An arginine on a helix is the most distinctive residue of this site on a DUF2218 domain-containing protein from an unclassified Rathayibacter. Nearby lie hydrophobic helix residues, a strand bearing a tryptophan, and a short loop. The binder is an antibody Fv, numbered sequentially along each chain.

The target: MIALRADVGGLDSRALPELLRRLRRHRHVQVGGRQWIAVLPEVGSVLLTDGAELVLDVLVERRALLPIVIDALEAELRRDGFRERLALRWSTPDAVPVPFR

The starting antibody: VH: DVQLQESGPSLVKPSQTLSLTCSVTGDSVTVYEWSWIRKFPGNRLEYMGYVINKDNIYYNPSLKSRISITRDTSKNQYYLDLNSVTTEDTATYYCANMVQYYWGQGTLVTVSA VL: DIVLTQSPATLSVTPGNSVSLSCRASQSVGKFLHWYQQKSHESPRLLIKAVSTRMSGIPSRFSGSGSGTDFTLSINSVETEDFGMYFCQQQYTDNDTFGGGTKLEIK

Co-folded model of the target and the binder:
Amino acid sequence: MIALRADVGGLDSRALPELLRRLRRHRHVQVGGRQWIAVLPEVGSVLLTDGAELVLDVLVERRALLPIVIDALEAELRRDGFRERLALRWSTPDAVPVPFR
Amino acid sequence: DVQLQESGPSLVKPSQTLSLTCSVTGDSVTVYEWSWIRKFPGNRLEYMGYVINKDNIYYNPSLKSRISITRDTSKNQYYLDLNSVTTEDTATYYCANMVQYYWGQGTLVTVSA
Amino acid sequence: DIVLTQSPATLSVTPGNSVSLSCRASQSVGKFLHWYQQKSHESPRLLIKAVSTRMSGIPSRFSGSGSGTDFTLSINSVETEDFGMYFCQQQYTDNDTFGGGTKLEIK
Repeated sequence: MIALRADVGGLDSRALPELLRRLRRHRHVQVGGRQWIAVLPEVGSVLLTDGAELVLDVLVERRALLPIVIDALEAELRRDGFRERLALRWSTPDAVPVPFR
Repeated sequence: DVQLQESGPSLVKPSQTLSLTCSVTGDSVTVYEWSWIRKFPGNRLEYMGYVINKDNIYYNPSLKSRISITRDTSKNQYYLDLNSVTTEDTATYYCANMVQYYWGQGTLVTVSA
Repeated sequence: DIVLTQSPATLSVTPGNSVSLSCRASQSVGKFLHWYQQKSHESPRLLIKAVSTRMSGIPSRFSGSGSGTDFTLSINSVETEDFGMYFCQQQYTDNDTFGGGTKLEIK
């Protein structure tokens, strides 16, 4: 299992809630005051954390899937008018986020 | 723009440790996967291994007892250490990102007495 | 280890003609098969990822096809800048492997 994180920046105060609402149109459950687990196409379960920036956390089953999951998340995040406004910062953190346990 | 650059010795004596540095600009070594690949004389390519994070490190079984891949996130570098080299380890060594498919320029390392 | 066998080892072609390069895997690699070009004294350059996805900036005369164990890189109307070495790579396992290469040279 590989932890993959995206920090979503470049969105103004109106665009971030709109993106979060769009992501929550997928199957989801709230797991905290500002946290949800959503099931995204070609990605699977994604932990959404709404803070200063939107943070997405994903567990990737094996190394070979890493490029595929990244491409799928890029495509999902940049749909419907967000294509040019997003600044994505990726990382592969050492720790698995608590809500995934 | 992501750029990778290998640095280290071009000549190493048999039985010594080959140590190479990959310096990364334009992206962080905390992101994705960082690999070492070598090309032998005669155009044969060998994948050596990767580091993703502390729990996801892979070494080619043919090198497993001799190889170490580590990183220093504060310097934005990652490293290859290959122990107990022989002349058969003479190759051009590449650092590479196998998620976005960036390659360094390569550095020739000769193992010779 | 998954063995990738490339054929032919050398392919001589007159510019303007089309060629196909073969890569055969010893077991199924799904779609985790990539094609690289490497010219003398240069790093490998990814042309096609995941069997058929052409990378940005790669001319449309390059295309990839195949599935499972049998894969083909096609170059329509070869240009002089296309000469060099071509390698396939599988990324299906953690232990990536490369084919032995096909040298594309001027006839």

All structures and binding outcomes here are computed, and none has been checked by experiment. Each mutant is compared with the parent, the best design so far, and replaces it only by improving on it. Antibody residues are marked heavy-chain or light-chain; unmarked ones belong to the target.

## Isoleucine and phenylalanine

How does binding look with isoleucine in place of heavy-chain Val31 and phenylalanine in place of light-chain Asp96? Poor: predicted binding deteriorates sharply.

In the parent, the valine rests against Trp90 and Ser91, and the aspartate forms a salt bridge with Arg63. Phenylalanine cannot supply that charge, but the mutant has no reliable pose to show which edit does the damage.

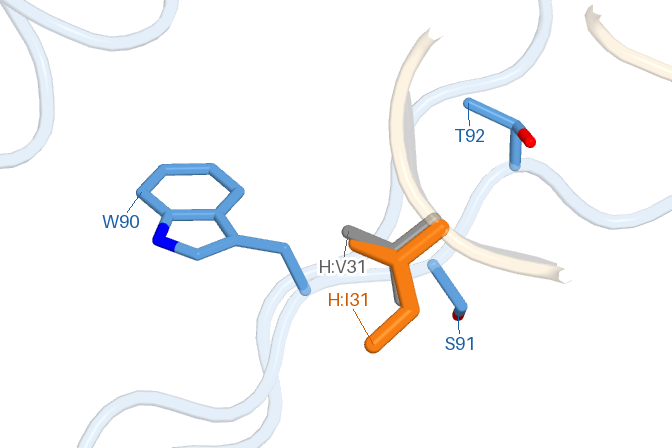
Isoleucine in place of heavy-chain Val31 near Trp90, Ser91 and Thr92, with the old side chain gray, the new one orange and target residues blue. Throughout, dashed lines are the polar contacts of just the one model drawn; the description keeps to bonds found in a majority of the models.

## Two tyrosines

What is the expected affinity change with phenylalanine in place of heavy-chain Tyr32 and lysine in place of light-chain Tyr92? An increase, and both edits carry forward.

The phenylalanine, in CDR-H1, keeps the tyrosine's packing against Ile70 and Trp90, reaches Leu4, and adds a backbone hydrogen bond to Thr92. A ring without a hydroxyl plausibly suits this greasy patch. The lysine preserves a backbone hydrogen bond to Arg62, and its share of the gain is unknown.

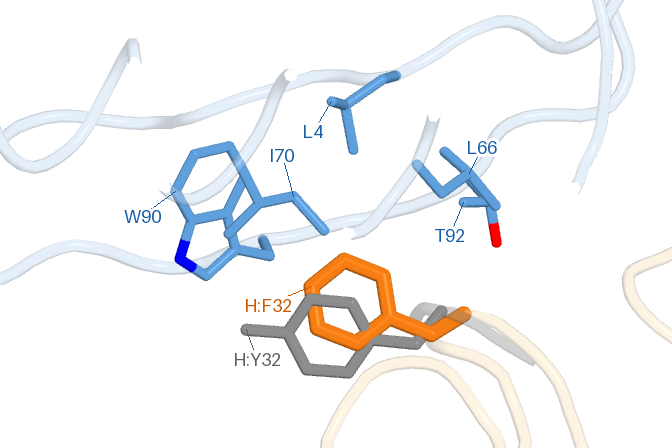
Phenylalanine in place of heavy-chain Tyr32, with Leu4, Ile70, Trp90 and Thr92.

## Edits in three loops

Does the mutant retain less affinity with tyrosine in place of heavy-chain Phe32, aspartate in place of heavy-chain Asn56 and isoleucine in place of light-chain Asp94? Yes, far less is predicted.

The asparagine only grazes Met1 and Ile2 in the parent, as the light-chain aspartate does Arg63. No dependable pose emerges for the mutant. The restored hydroxyl is unlikely to be the whole explanation, since the starting antibody docks with it.

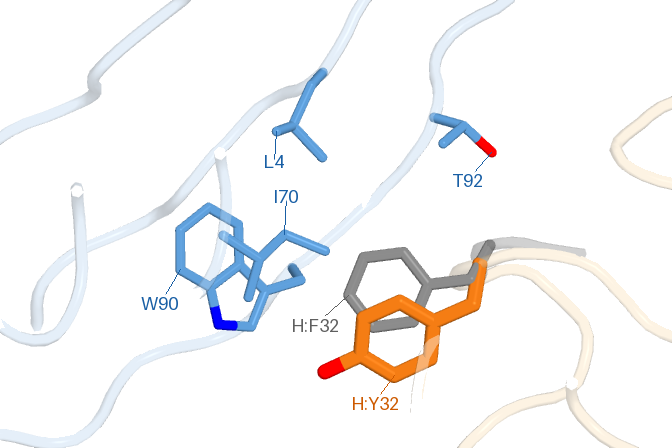
Tyrosine in place of heavy-chain Phe32, with Leu4, Ile70 and Trp90.

## Around Arg63

What happens to binding with tyrosine in place of heavy-chain Glu33, glutamate in place of heavy-chain Tyr50 and tyrosine in place of light-chain Gln91? It weakens in the model.

The salt bridge to Arg63 passes from heavy-chain position 33 to 50, and the new heavy-chain tyrosine leans on Leu66. Where the glutamine brushed Arg63 and Ala64, the light-chain tyrosine packs against Ala64 and makes a backbone hydrogen bond to Arg62. However, heavy-chain Val99 loses Leu66 and light-chain Phe32 loses Ala64, so the new rings may be displacing useful neighbours.

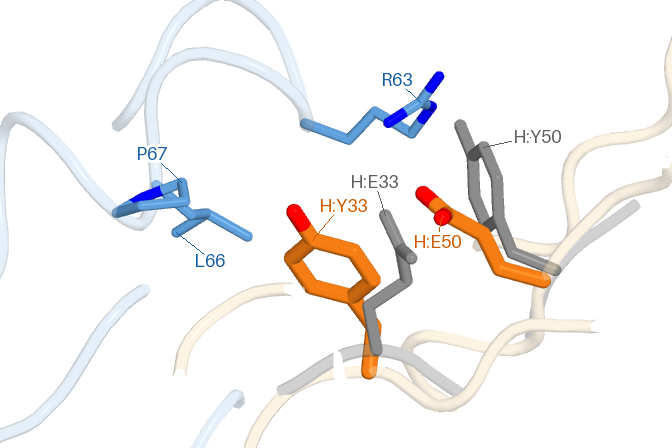
Tyrosine in place of heavy-chain Glu33 and glutamate in place of heavy-chain Tyr50, with Arg63 and Leu66.

## Glutamate with asparagine

Which way should affinity move with glutamate in place of heavy-chain Tyr50 and asparagine in place of light-chain Gln91? Up, by prediction, making this the new parent.

The glutamate, in CDR-H2, packs against Arg63 as the tyrosine did and adds a salt bridge, while the small asparagine just skims Ala64. Heavy-chain Glu33 and Tyr47 let go of Arg63, but heavy-chain Tyr58 and the backbone of light-chain Thr93 engage it. The previous mutant had this glutamate too, so its surroundings appear to matter.

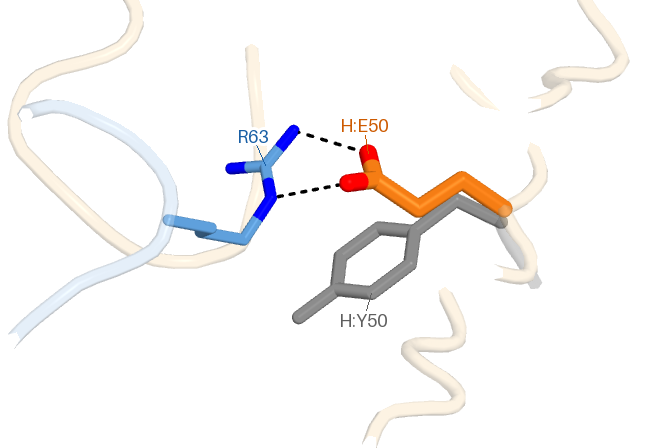
Glutamate in place of heavy-chain Tyr50, beside Arg63.

## Either side of Trp90

Is affinity lower with asparagine in place of heavy-chain Val31 and phenylalanine in place of heavy-chain Gln100? No, it is predicted to stay about the same, and neither edit is kept.

The glutamine in CDR-H3 had no steady partner, whereas the ring settles against Ile70 and Trp90. Meanwhile the asparagine keeps Ser91 but gives up Trp90, heavy-chain Phe32 loses Ile70, and hydrogen bonds to Thr92 reshuffle. Gains and losses seem to cancel.

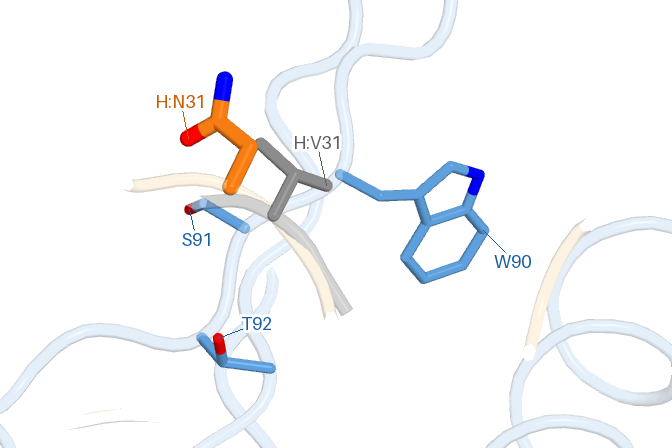
Asparagine in place of heavy-chain Val31, near Trp90, Ser91 and Thr92.

## Neighbours in CDR-H1, plus a serine

How does binding fare with isoleucine in place of heavy-chain Val31, tyrosine in place of heavy-chain Phe32 and serine in place of heavy-chain Asn56? Badly: the model predicts a steep decline.

The edits touch residues that cover the Trp90 patch and hydrogen-bond to the Met1 backbone, and the mutant finds no convincing pose. Both mutants with this isoleucine end that way, hinting that its extra bulk fits poorly, though it is never tested alone.

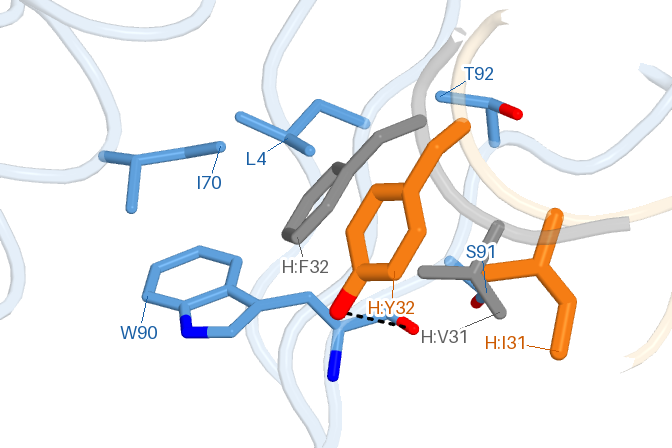
Tyrosine in place of heavy-chain Phe32 and isoleucine in place of heavy-chain Val31, with Ile70, Trp90 and Ser91.

## Hydroxyl, amide and imidazole

What affinity change is expected with tyrosine in place of heavy-chain Phe32, glutamine in place of heavy-chain Glu50 and histidine in place of light-chain Asn91? A decrease.

The tyrosine holds Ile70 and Trp90 but loses Leu4 and the bond to Thr92. The glutamine offers Arg63 a neutral hydrogen bond instead of a salt bridge. Although the histidine packs against Arg63 and Ala64, and heavy-chain Glu33 resumes its salt bridge, these apparently fail to compensate.

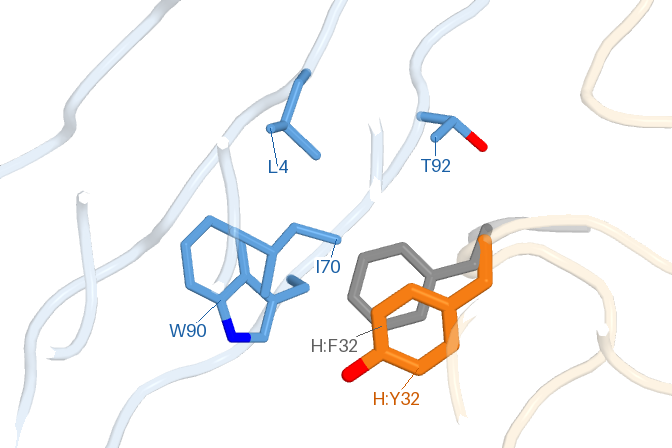
Tyrosine in place of heavy-chain Phe32, near Leu4, Ile70, Trp90 and Thr92.

## Across the heavy-chain loops

Does the mutant hold less affinity with asparagine in place of heavy-chain Val31, isoleucine in place of heavy-chain Lys54 and phenylalanine in place of heavy-chain Gln100? No, it is predicted to hold more, and all three edits join the parent.

The phenylalanine again covers Ile70 and Trp90. This time the asparagine trades the valine's packing for backbone pairing with Thr92, while heavy-chain Ser28 and Thr30 pair with the Trp90 backbone, much as neighbouring strands do.

Only the isoleucine separates this mutant from the earlier one that broke even, so it tips the balance in this setting. Its own contacts don't say why: like the lysine, it packs against Asp94 and makes a backbone hydrogen bond to it.

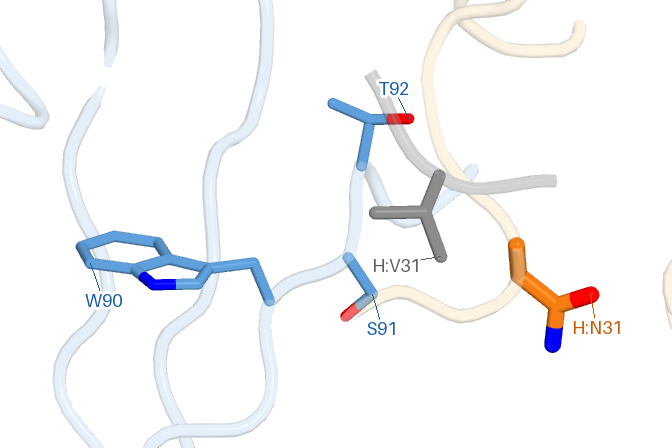
Asparagine in place of heavy-chain Val31, alongside Trp90, Ser91 and Thr92.

## Polar swaps in the light chain

How does binding look with serine in place of light-chain Lys31 and asparagine in place of light-chain Thr93? Unremarkable: predicted binding is essentially unchanged, and the parent stays.

Neither the lysine nor the serine touches the target consistently. The threonine's hydrogen bond to Arg63 uses its backbone, which asparagine supplies equally well.

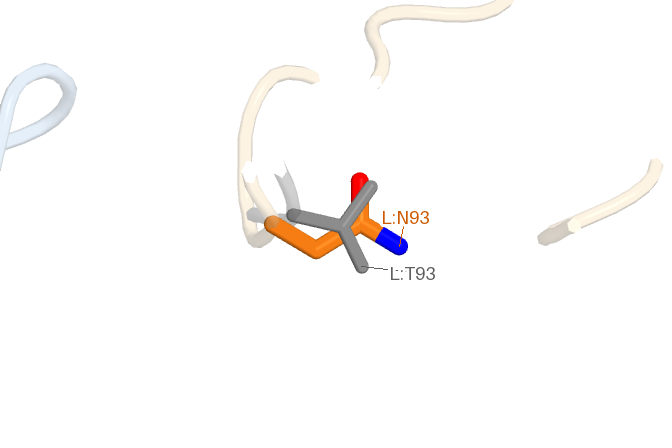
Asparagine in place of light-chain Thr93, with no target residue close enough to draw.

## Alanine and glutamate

What should happen to affinity with alanine in place of heavy-chain Phe32 and glutamate in place of heavy-chain Ile54? A large drop is predicted.

Alanine makes a backbone hydrogen bond to Thr92 but cannot replace a ring spanning Leu4, Ile70, Trp90, Ser91 and Thr92. The CDR-H1 backbone pairing with Trp90 also disappears. The glutamate keeps the isoleucine's contacts, though its charge beside Asp94 may add repulsion.

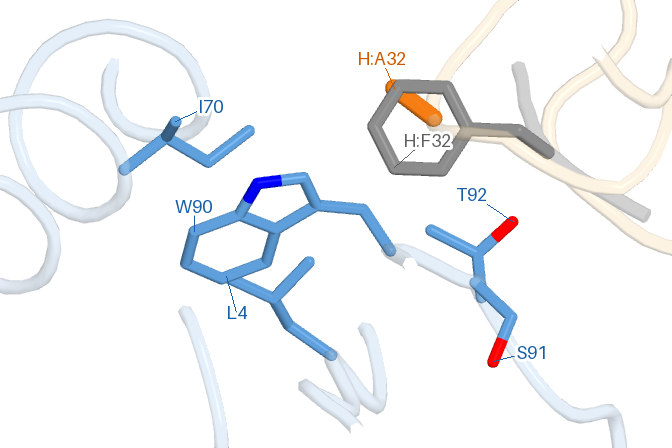
Alanine in place of heavy-chain Phe32, with Leu4, Ile70 and Trp90.

## Two threonines

Is less affinity left with threonine in place of both heavy-chain Val29 and heavy-chain Ile52? Yes, much less, according to the model.

The isoleucine sat against Ile2, Leu66 and Thr92; its shorter, polar replacement merely brushes Arg63. The other threonine loses the valine's faint touch on Trp90. The pose shifts and the backbone pairing with Trp90 breaks, suggesting that a hydrophobic anchor has gone.

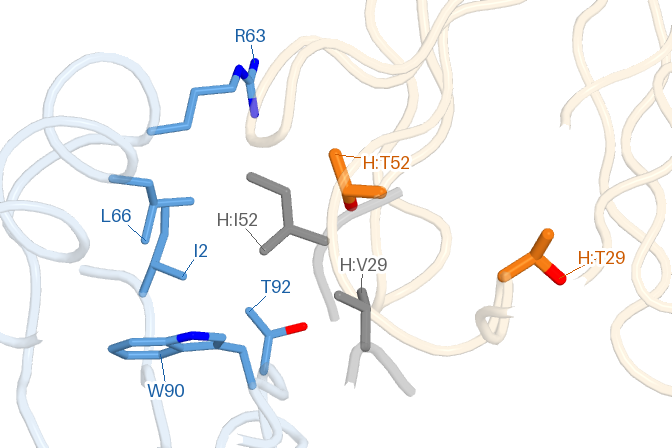
Threonine in place of heavy-chain Ile52 and Val29, with Ile2, Leu66, Trp90 and Thr92.

## Valine and tyrosine

How does binding respond to valine in place of heavy-chain Asn56 and tyrosine in place of light-chain Asp96? It deteriorates greatly in the prediction.

The valine loses the asparagine's hydrogen bond to the Met1 backbone and its packing on Ile2. The tyrosine lies against Arg63 but cannot form the aspartate's salt bridge. New light-chain backbone bonds to Arg62 and Arg63 appear, while CDR-H1 unpairs from Trp90.

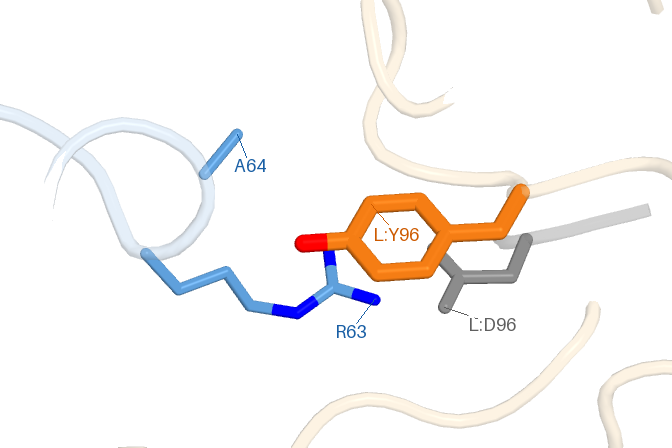
Tyrosine in place of light-chain Asp96, with Arg63 and Ala64.

## Tryptophan and proline

What is the expected affinity change with tryptophan in place of heavy-chain Glu50 and proline in place of light-chain Asp96? A large decrease.

Both acids formed salt bridges with Arg63. The tryptophan still packs against it and the proline hardly reaches it, but neither balances its charge, a likely cause of the decline. The backbone pairing with Trp90 goes too.

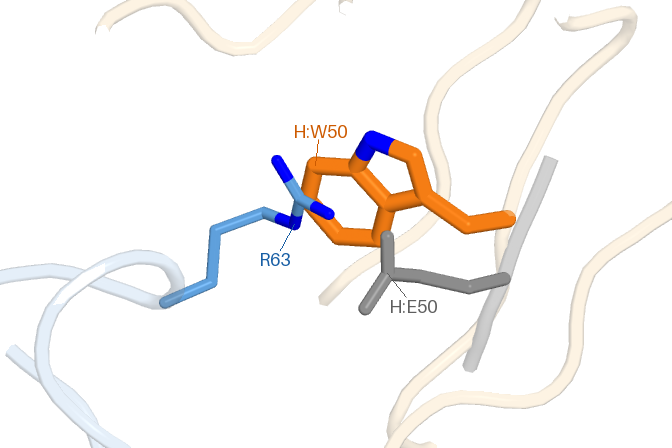
Tryptophan in place of heavy-chain Glu50, beside Arg63.

## Arginine, serine and isoleucine

Does affinity fall with arginine in place of heavy-chain Ser28, serine in place of heavy-chain Asn53 and isoleucine in place of heavy-chain Phe100? Yes, a steep fall is predicted.

The arginine drops the backbone pairing with Trp90. The new serine only grazes Thr92 and Asp94, where the asparagine bonded to the Pro93 backbone and packed against that loop. The isoleucine loses the ring's hold on Ile70 and Trp90. Any of these losses could contribute.

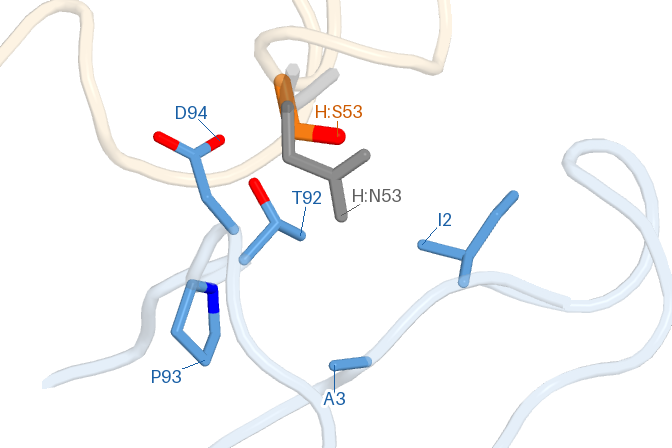
Serine in place of heavy-chain Asn53, with Thr92, Pro93 and Asp94.

## What the target wants

The best design is the mutant that introduced heavy-chain Ile54, with a confidently modelled interface and far better predicted binding than the start. It also carries heavy-chain Asn31, Phe32, Glu50 and Phe100, and light-chain Asn91 and Lys92.

Its sequence: VH: DVQLQESGPSLVKPSQTLSLTCSVTGDSVTNFEWSWIRKFPGNRLEYMGEVINIDNIYYNPSLKSRISITRDTSKNQYYLDLNSVTTEDTATYYCANMVFYYWGQGTLVTVSA VL: DIVLTQSPATLSVTPGNSVSLSCRASQSVGKFLHWYQQKSHESPRLLIKAVSTRMSGIPSRFSGSGSGTDFTLSINSVETEDFGMYFCQQNKTDNDTFGGGTKLEIK

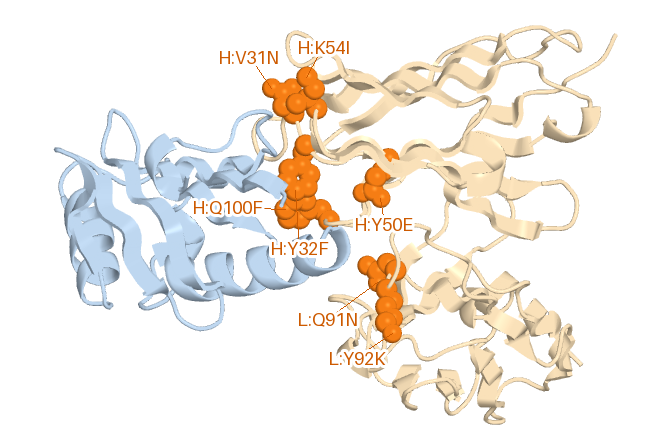
The final complex, with the target pale blue, the binder pale orange and side chains that differ from the start as orange spheres.

Most edits come in groups, so single-position lessons are inferences. At Arg63, the predictions favor negative charge from heavy-chain Glu50 and light-chain Asp96. Over Ile70 and Trp90, they favor phenylalanines at heavy-chain 32 and 100, with the CDR-H1 backbone paired along Trp90 and Thr92. They also favor hydrophobic heavy-chain Ile52 against Ile2 and Leu66, heavy-chain Ile54 beside Asp94, and asparagines at heavy-chain 53 and 56 bonding to the backbones of Pro93 and Met1.

The predictions argue against neutralizing the acids at Arg63, shrinking the hydrophobic anchors, or placing isoleucine at heavy-chain 31, tyrosine at heavy-chain 32 or a ring at light-chain 91.